Designing a nanobody against a DUF2255 family protein

The chemical problem at this site is that greasy and polar groups lie side by side. The target, a DUF2255 family protein from a Chloroflexota bacterium, presents strands rich in leucine and valine, loops with exposed backbone and acidic side chains, and a helical stretch carrying lysine, histidine and arginine. A binder has to cover nonpolar surface without leaving the neighbouring polar groups short of partners.

Target sequence: MEIETVSRDGVVHRTIIWIVADDRDAHVRSVRGARGRWYRELRDRPEGALILAGNRVPVRGVAASDAASIELVSDLLRAKYGHRSAASTESMLTPETLPTTLRLEPA

Starting nanobody (VHH): QVQLQESGGGLVQAGGSLTLSCAVSGLIHSIEVMGWFRQAPGKEREFVAAIRRIFGTTYYTDSVKGRFTISRDNAKNTVFLQMNSLKPEDTAVYYCAAITDSLGALITNPEDYDYWGQGTQVTVSS

The two are predicted to dock like this:
Amino acid sequence: MEIETVSRDGVVHRTIIWIVADDRDAHVRSVRGARGRWYRELRDRPEGALILAGNRVPVRGVAASDAASIELVSDLLRAKYGHRSAASTESMLTPETLPTTLRLEPA
Amino acid sequence: QVQLQESGGGLVQAGGSLTLSCAVSGLIHSIEVMGWFRQAPGKEREFVAAIRRIFGTTYYTDSVKGRFTISRDNAKNTVFLQMNSLKPEDTAVYYCAAITDSLGALITNPEDYDYWGQGTQVTVSS
Repeated sequence: MEIETVSRDGVVHRTIIWIVADDRDAHVRSVRGARGRWYRELRDRPEGALILAGNRVPVRGVAASDAASIELVSDLLRAKYGHRSAASTESMLTPETLPTTLRLEPA
Repeated sequence: QVQLQESGGGLVQAGGSLTLSCAVSGLIHSIEVMGWFRQAPGKEREFVAAIRRIFGTTYYTDSVKGRFTISRDNAKNTVFLQMNSLKPEDTAVYYCAAITDSLGALITNPEDYDYWGQGTQVTVSS
């Protein structure tokens, strides 16, 4: 899945990301932590989009870095990706990545 | 590692209604899109409707818009297709399908769906 973000100079970027959802919300986390380009761009300009099977879906990124949200998203990441790529899933669960947890809301 | 099982097919008169169900089991958190396809005798399998896990966004082929409704009960891991104002042209085997990796996938392309049910027959008599 891809997230579309915009740089300070107005350049549009699309980045392949992992996304998880519960019944109501979608969440993302930067594997590169706070240095991730899409994360920094979405924190600077919260208006972005998801590219979902060929469709552009406008979203707004909202911080979800409270302890309960971090734990929920970590559990969802293990459930969705853990059996497919254990090593890549563990890279999403490091102290550097946890604070980059965002909720995505429809825009 | 996703299993899909359709139910609710049958014989119905034109103008009638029918609800199809798709029970989902296995690695359900892997699913990004649930879709319905149909195949009439002598025709290719065609897209009917789909629903995304994220935000619950729905998609329909033009010929069913306003008559069919796709929905999901997350508590029961079941996807539904409510079919109203049925026409003889709606006669087909209906298949439930799932996409678990949407990168580069198209919702309307059956080749992009990873998992398929066995199908349920819907017959609309005139």

Residues are numbered sequentially along each chain, not by an antibody convention. All structures and effects described here come from computation, and none was measured by experiment.

In the starting model, CDR1 meets the target's helical stretch, where binder Glu32 forms a salt bridge with target Lys80. CDR2 lies across the strands, and CDR3 reaches target Glu2, Ile16 and Ala53. Each variant is made from the best design so far, the baseline, and compared with it.

1. Ser30Lys + Asp101Asn + Ala105Leu is predicted to impair binding severely. In the baseline, binder Ser30 in CDR1 only grazes target Lys80, while in CDR3 Asp101 brushes target Arg84 and Ala105 brushes target Ala53 and Gly54. The variant cannot be placed reliably on the target. Adding positive charge and removing negative charge near basic residues could be unfavourable, as could a bulky leucine beside the loop, but the causes cannot be separated.

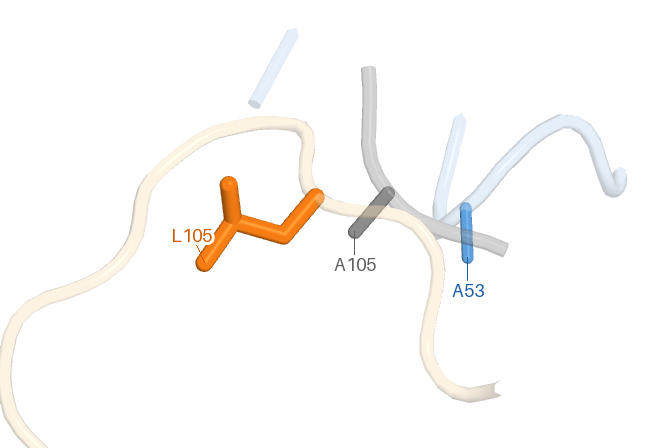
Ala105Leu beside target Ala53, with the old side chain in gray, the new one in orange and target residues in blue, as in all the close-ups. These views use one predicted model apiece and draw its polar contacts as dashes; the text counts only contacts that most of the models share.

2. Tyr59Arg is also predicted to impair binding severely. The CDR2 tyrosine rests against target Asn55, and with arginine there the model finds no dependable arrangement. A flexible, charged chain may be a poor substitute for the flat ring among these particular neighbours, though no new contacts are available to check that idea.

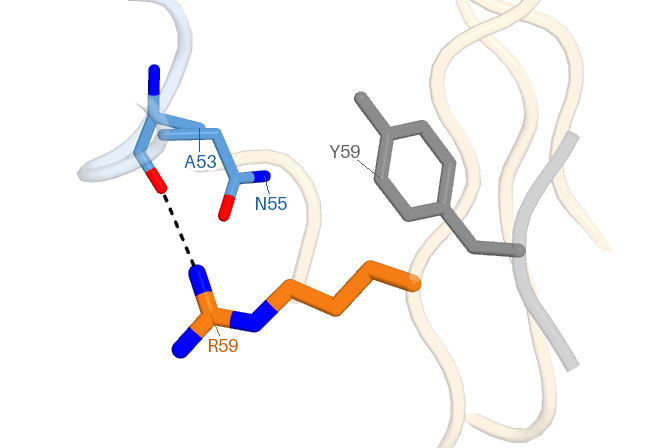
Tyr59Arg near target Ala53 and Asn55.

3. With Glu32Gln + Leu103Trp, predicted binding falls sharply. Binder Glu32 supplies the charge that pairs with target Lys80, and Leu103 in CDR3 fits against target Glu2 and Ile16. The variant has no trustworthy binding geometry. Glutamine cannot make a salt bridge and tryptophan needs much more room than leucine, so either mutation could be responsible.

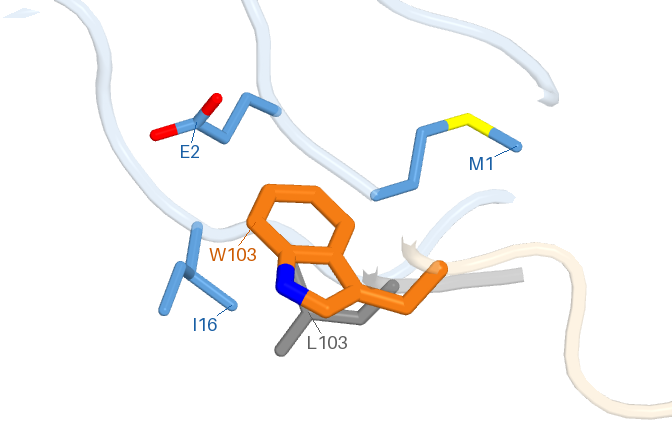
Leu103Trp with target Met1, Glu2 and Ile16.

4. Asp101Ala alone is predicted to impair binding greatly. This CDR3 aspartate has only a marginal contact with target Arg84, yet without it the complex is no longer modelled with confidence. So slight a contact does not explain the loss. The carboxylate may attract the basic helix from a distance or help shape CDR3, and either role would also fit variant 1, which neutralises it.

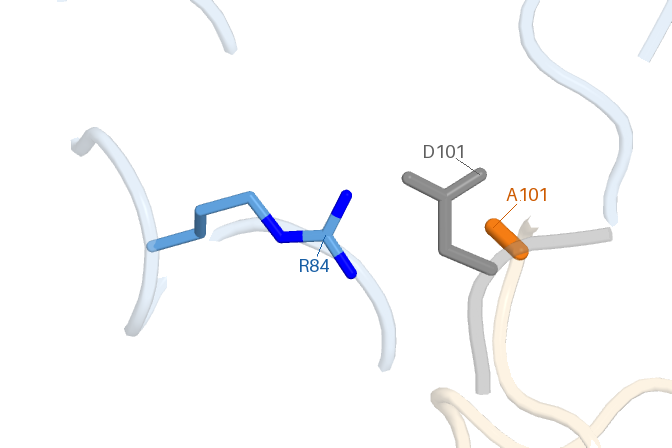
Asp101Ala opposite target Arg84.

5. Arg52Leu is predicted to improve binding. The CDR2 arginine lies against target Leu52 and hydrogen-bonds to its backbone; the new leucine gives up that bond and keeps the packing. Elsewhere, binder Phe55 gains target Glu105, binder Ala105 settles against target Ala53, and binder Ile107 forms a backbone-to-backbone hydrogen bond with that same alanine. A compact nonpolar side chain probably suits this leucine surface better than a long charged one and lets the loops seat more closely. This variant becomes the baseline.

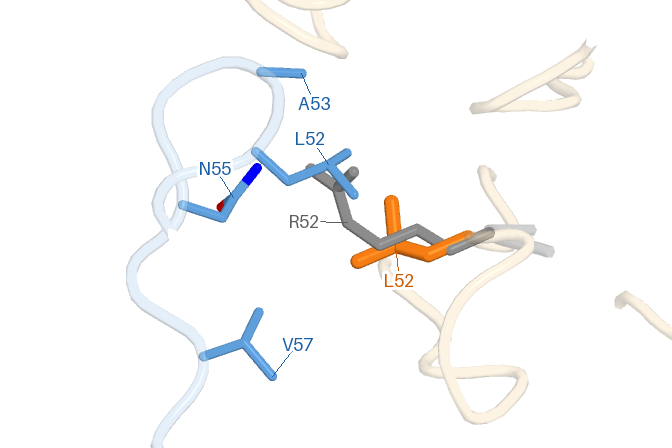
Binder Arg52Leu among target Leu52, Ala53, Asn55 and Val57.

6. For Phe55Trp, the prediction is impaired binding. Binder Phe55 in CDR2 occupies a largely hydrophobic patch formed by target Ala26, Val57, Val59, Leu104, Glu105 and Pro106. Tryptophan keeps all of these and adds target Leu50, so lost contacts are not the explanation. The larger ring may fit with some strain, a reminder that touching more of the target need not help. Phenylalanine stays.

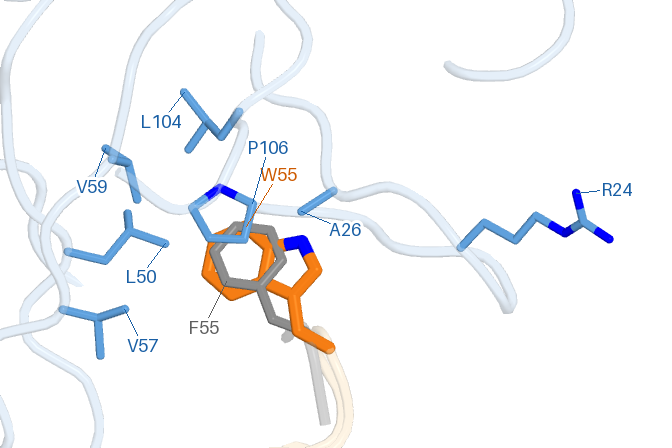
Phe55Trp with target Ala26, Leu50, Val57, Val59, Leu104 and Pro106.

7. Glu32Gln + Tyr59Asn is predicted to impair binding substantially. The salt bridge to target Lys80 dwindles to a glancing contact, while binder Asn59 trades the tyrosine's packing for a hydrogen bond to target Asn55. Binder Ile54 also loses target Ile19 and Ala26, and binder Ser102 loses target Ala53. Together with variant 3, this suggests that the charge at position 32 matters, although Glu32Gln has a companion mutation in both.

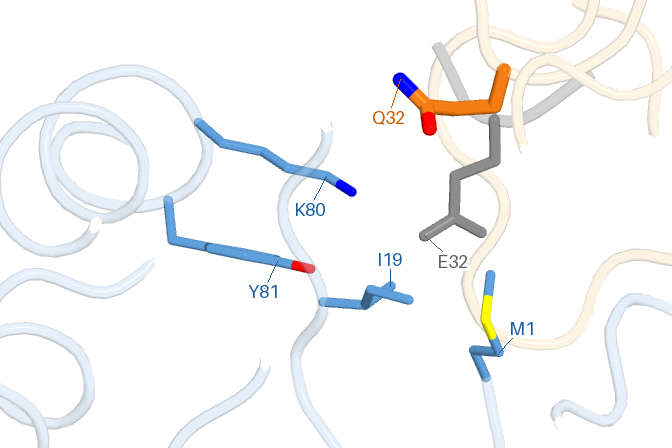
Glu32Gln with target Met1, Ile19, Lys80 and Tyr81.

8. Leu106Asn leaves predicted binding essentially unchanged. The CDR3 leucine skims target Ala53 and Gly54, and the asparagine skims only Ala53. Since a nonpolar and a polar side chain do about equally well, this one probably contributes little to the interface. The baseline keeps leucine.

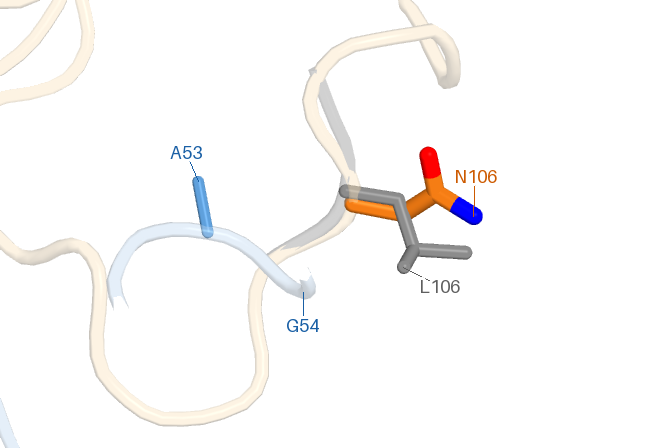
Leu106Asn beside target Ala53 and Gly54.

9. Val33Asp is predicted to impair binding drastically. Binder Val33 in CDR1 sits just within reach of target Leu52 and Ala53, and the aspartate variant yields no convincing complex. A carboxylate here would probably lose water against nonpolar groups without finding a partner. A residue can thus make little contact and still be restricted by its surroundings.

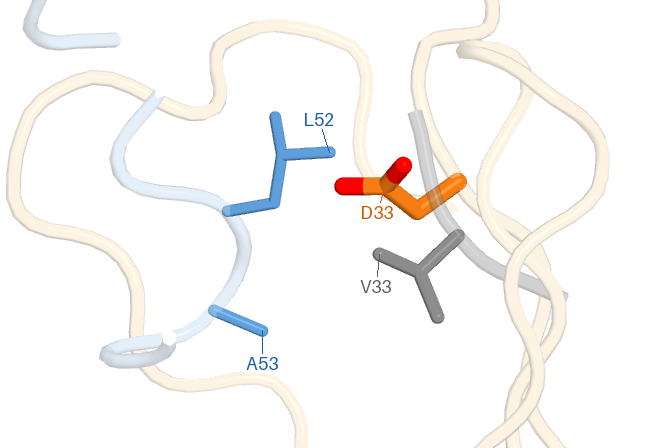
Val33Asp facing target Leu52 and Ala53.

10. Ile107Met is predicted to improve binding. Both CDR3 residues make the backbone hydrogen bond to target Ala53, but methionine also lays its side chain against Ala53 and target Asn55. Binder Ala105 loses its own packing with Ala53. The unbranched, flexible methionine seems better able to follow this loop than the branched isoleucine, and it is carried into the new baseline.

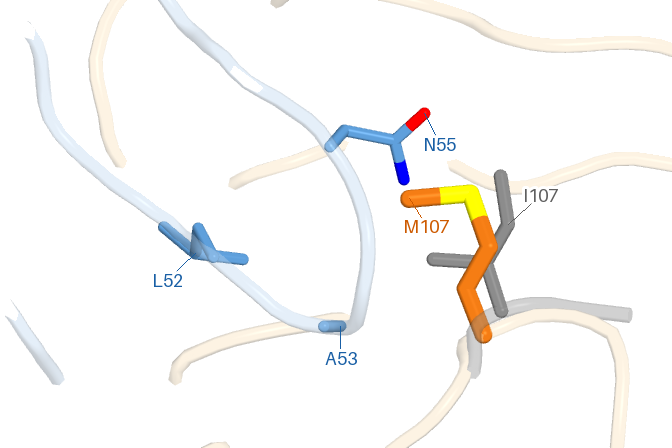
Ile107Met with target Leu52, Ala53 and Asn55.

11. A large loss of binding is predicted for Leu52Ile + Arg53Met + Leu106Gly. Binder Ile52 still meets target Leu52, but Met53 in CDR2 has no lasting contact where the baseline arginine hydrogen-bonds to the backbone of target Ala21. Gly106 remains peripheral. Binder Phe55 gains target Leu50 while losing Leu104 and Glu105, which suggests that its ring has shifted. Branching at position 52 or a looser CDR3 might contribute, but no mutation can be singled out.

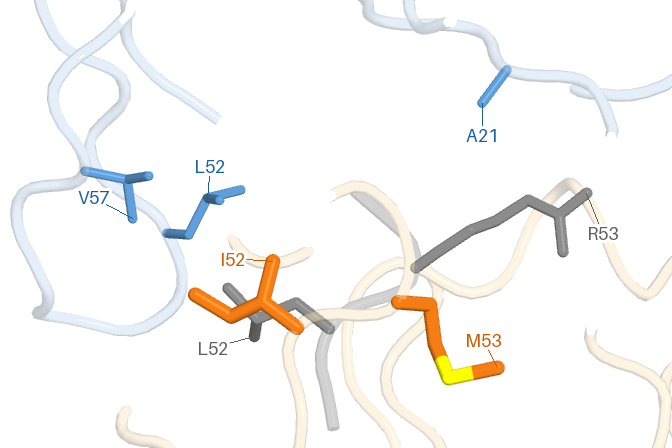
Binder Leu52Ile + Arg53Met with target Ala21, Leu52 and Val57.

12. Phe55Ala + Leu106Ile is predicted to impair binding severely. The model no longer settles on a reliable complex. Alanine's methyl group cannot span the patch that the phenyl ring covers, from target Ala26 to Pro106, whereas the other mutation is a conservative one at the rim. Loss of the ring is the likelier cause, though it is not tested alone.

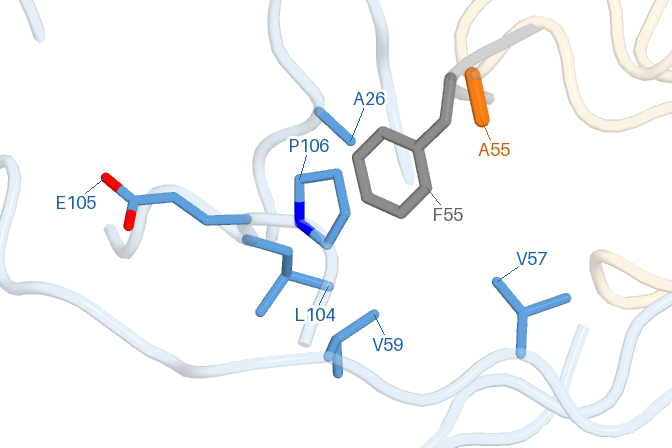
Phe55Ala, laid onto the baseline's pose, with target Ala26, Val57, Val59, Leu104, Glu105 and Pro106.

13. Arg53Ser + Thr57Tyr is predicted to improve binding. Binder Ser53 only brushes target Ala21, giving up the arginine's hydrogen bond, while binder Tyr57 reaches target Val57, where the CDR2 threonine had no persistent contact. Binder Ile54 loses target Ile19, and Met107 loses its packing with target Ala53. The tyrosine plausibly extends the hydrophobic cover beside Phe55, but the gain belongs to the pair. The bond to Ala21 is evidently dispensable here, so its loss is a doubtful explanation for variant 11. Both mutations join the baseline.

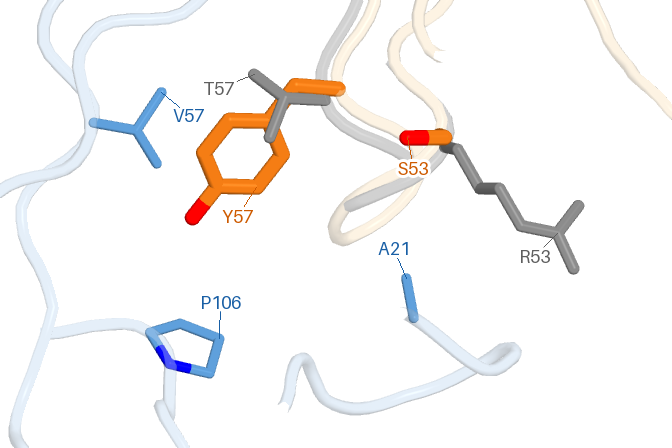
Arg53Ser + Thr57Tyr with target Ala21, Val57 and Pro106.

14. With Phe55His + Ala105Gly, binding is predicted to be strongly impaired. Histidine hydrogen-bonds to the backbone of target Leu104 and stays against Glu105 and Pro106, but loses the packing with Ala26, Val57, Val59 and Leu104. Binder Gly105 preserves the alanine's backbone hydrogen bond to target Gly54, while binder Glu32 loses its packing against target Lys80. The smaller, polar ring appears to buy its hydrogen bond at the price of the hydrophobic patch.

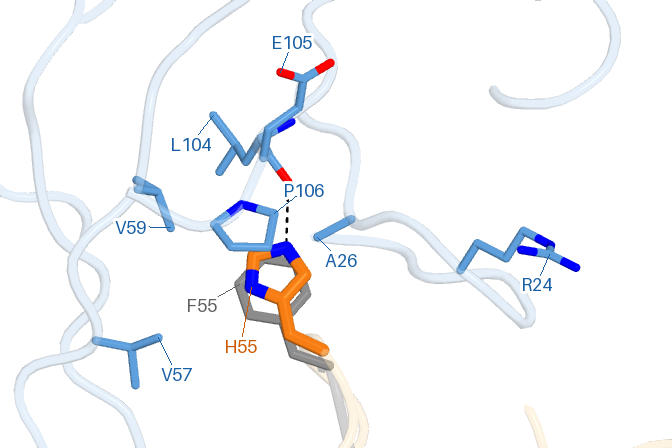
Phe55His with target Ala26, Val57, Val59, Leu104, Glu105 and Pro106.

15. Thr58Pro + Tyr59Arg + Asn109Arg is predicted to improve binding. Binder Arg59 hydrogen-bonds to target Asn55 in place of the tyrosine's packing, whereas positions 58 and 109 have no stable target contact before or after. Binder Val33 gains target Leu52, binder Leu52 gains target Asn55, and binder Ile54 gains target Met1, while binder Ser102 loses target Leu52 and Ala53. Tyr59Arg alone fared very poorly in variant 2, so context matters. The adjacent proline or the earlier CDR2 mutations may help position the arginine, but that is untested. All three mutations enter the baseline.

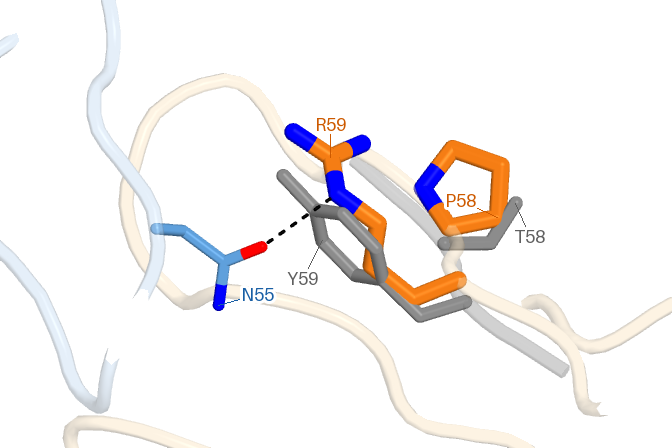
Thr58Pro + Tyr59Arg near target Asn55.

16. Ser30Thr + Phe55His + Arg59Gln is predicted to impair binding heavily. Binder Thr30 now leans on target His83, but Gln59 retains only a faint contact with target Asn55. His55 again bonds to the backbone of target Leu104 and abandons target Val57 and Val59. The contacts just gained by binder Val33, Leu52 and Ile54 disappear, although Ile54 picks up target Ala26, Ser102 target Ala53, and Met107 target Asn55. The resemblance to variant 14 points to histidine, with the lost arginine bond as another possible cost.

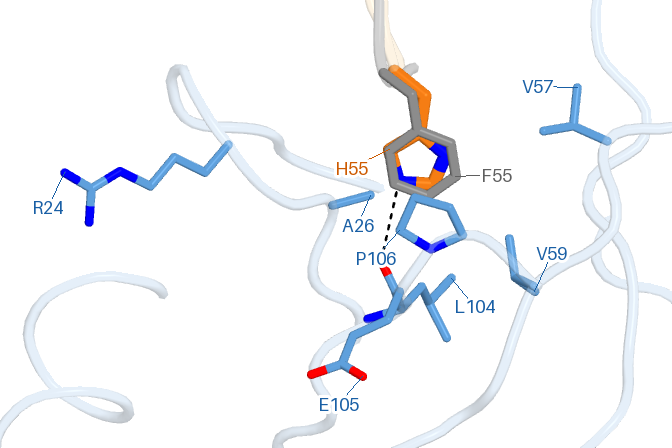
Phe55His with target Arg24, Ala26, Val57, Val59, Leu104, Glu105 and Pro106.

The best design overall is variant 15, which carries Arg52Leu + Arg53Ser + Thr57Tyr + Thr58Pro + Tyr59Arg + Ile107Met + Asn109Arg. It is predicted to bind far better than the starting nanobody, and its interface is modelled with confidence.

Final sequence: QVQLQESGGGLVQAGGSLTLSCAVSGLIHSIEVMGWFRQAPGKEREFVAAILSIFGYPRYTDSVKGRFTISRDNAKNTVFLQMNSLKPEDTAVYYCAAITDSLGALMTRPEDYDYWGQGTQVTVSS

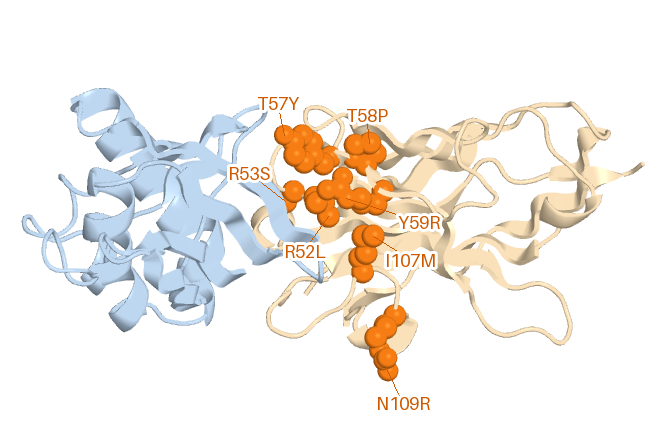
The whole final complex, with the target in pale blue, the binder in pale orange and the side chains that differ from the start as orange spheres.

Against this target, the predictions favour a well-fitted hydrophobic centre. Binder position 55 does best as phenylalanine, covering target Val57, Val59 and Leu104 through Pro106. Around it, binder Leu52 and Val33 meet target Leu52, binder Ile54 lies against target Met1, Ile19, Leu50 and Leu52, and binder Tyr57 covers target Val57. In CDR3, Leu103 contacts target Glu2 and Ile16, and positions 105 and 107 bond through their backbones to target Gly54 and Ala53. Methionine is preferred over isoleucine at 107, though its added packing does not persist in the final model.

At the polar rim, the predictions favour keeping binder Glu32 opposite target Lys80 and Asp101 near target Arg84, with binder Leu27 and His29 along the helix. Framework Asn74 hydrogen-bonds to target Asp23, and binder Arg59 to target Asn55, but that arginine is supported only alongside the other final mutations. They argue against a larger, smaller or more polar side chain at 55, a negative charge at 33, and neutralising the acids at 32 and 101.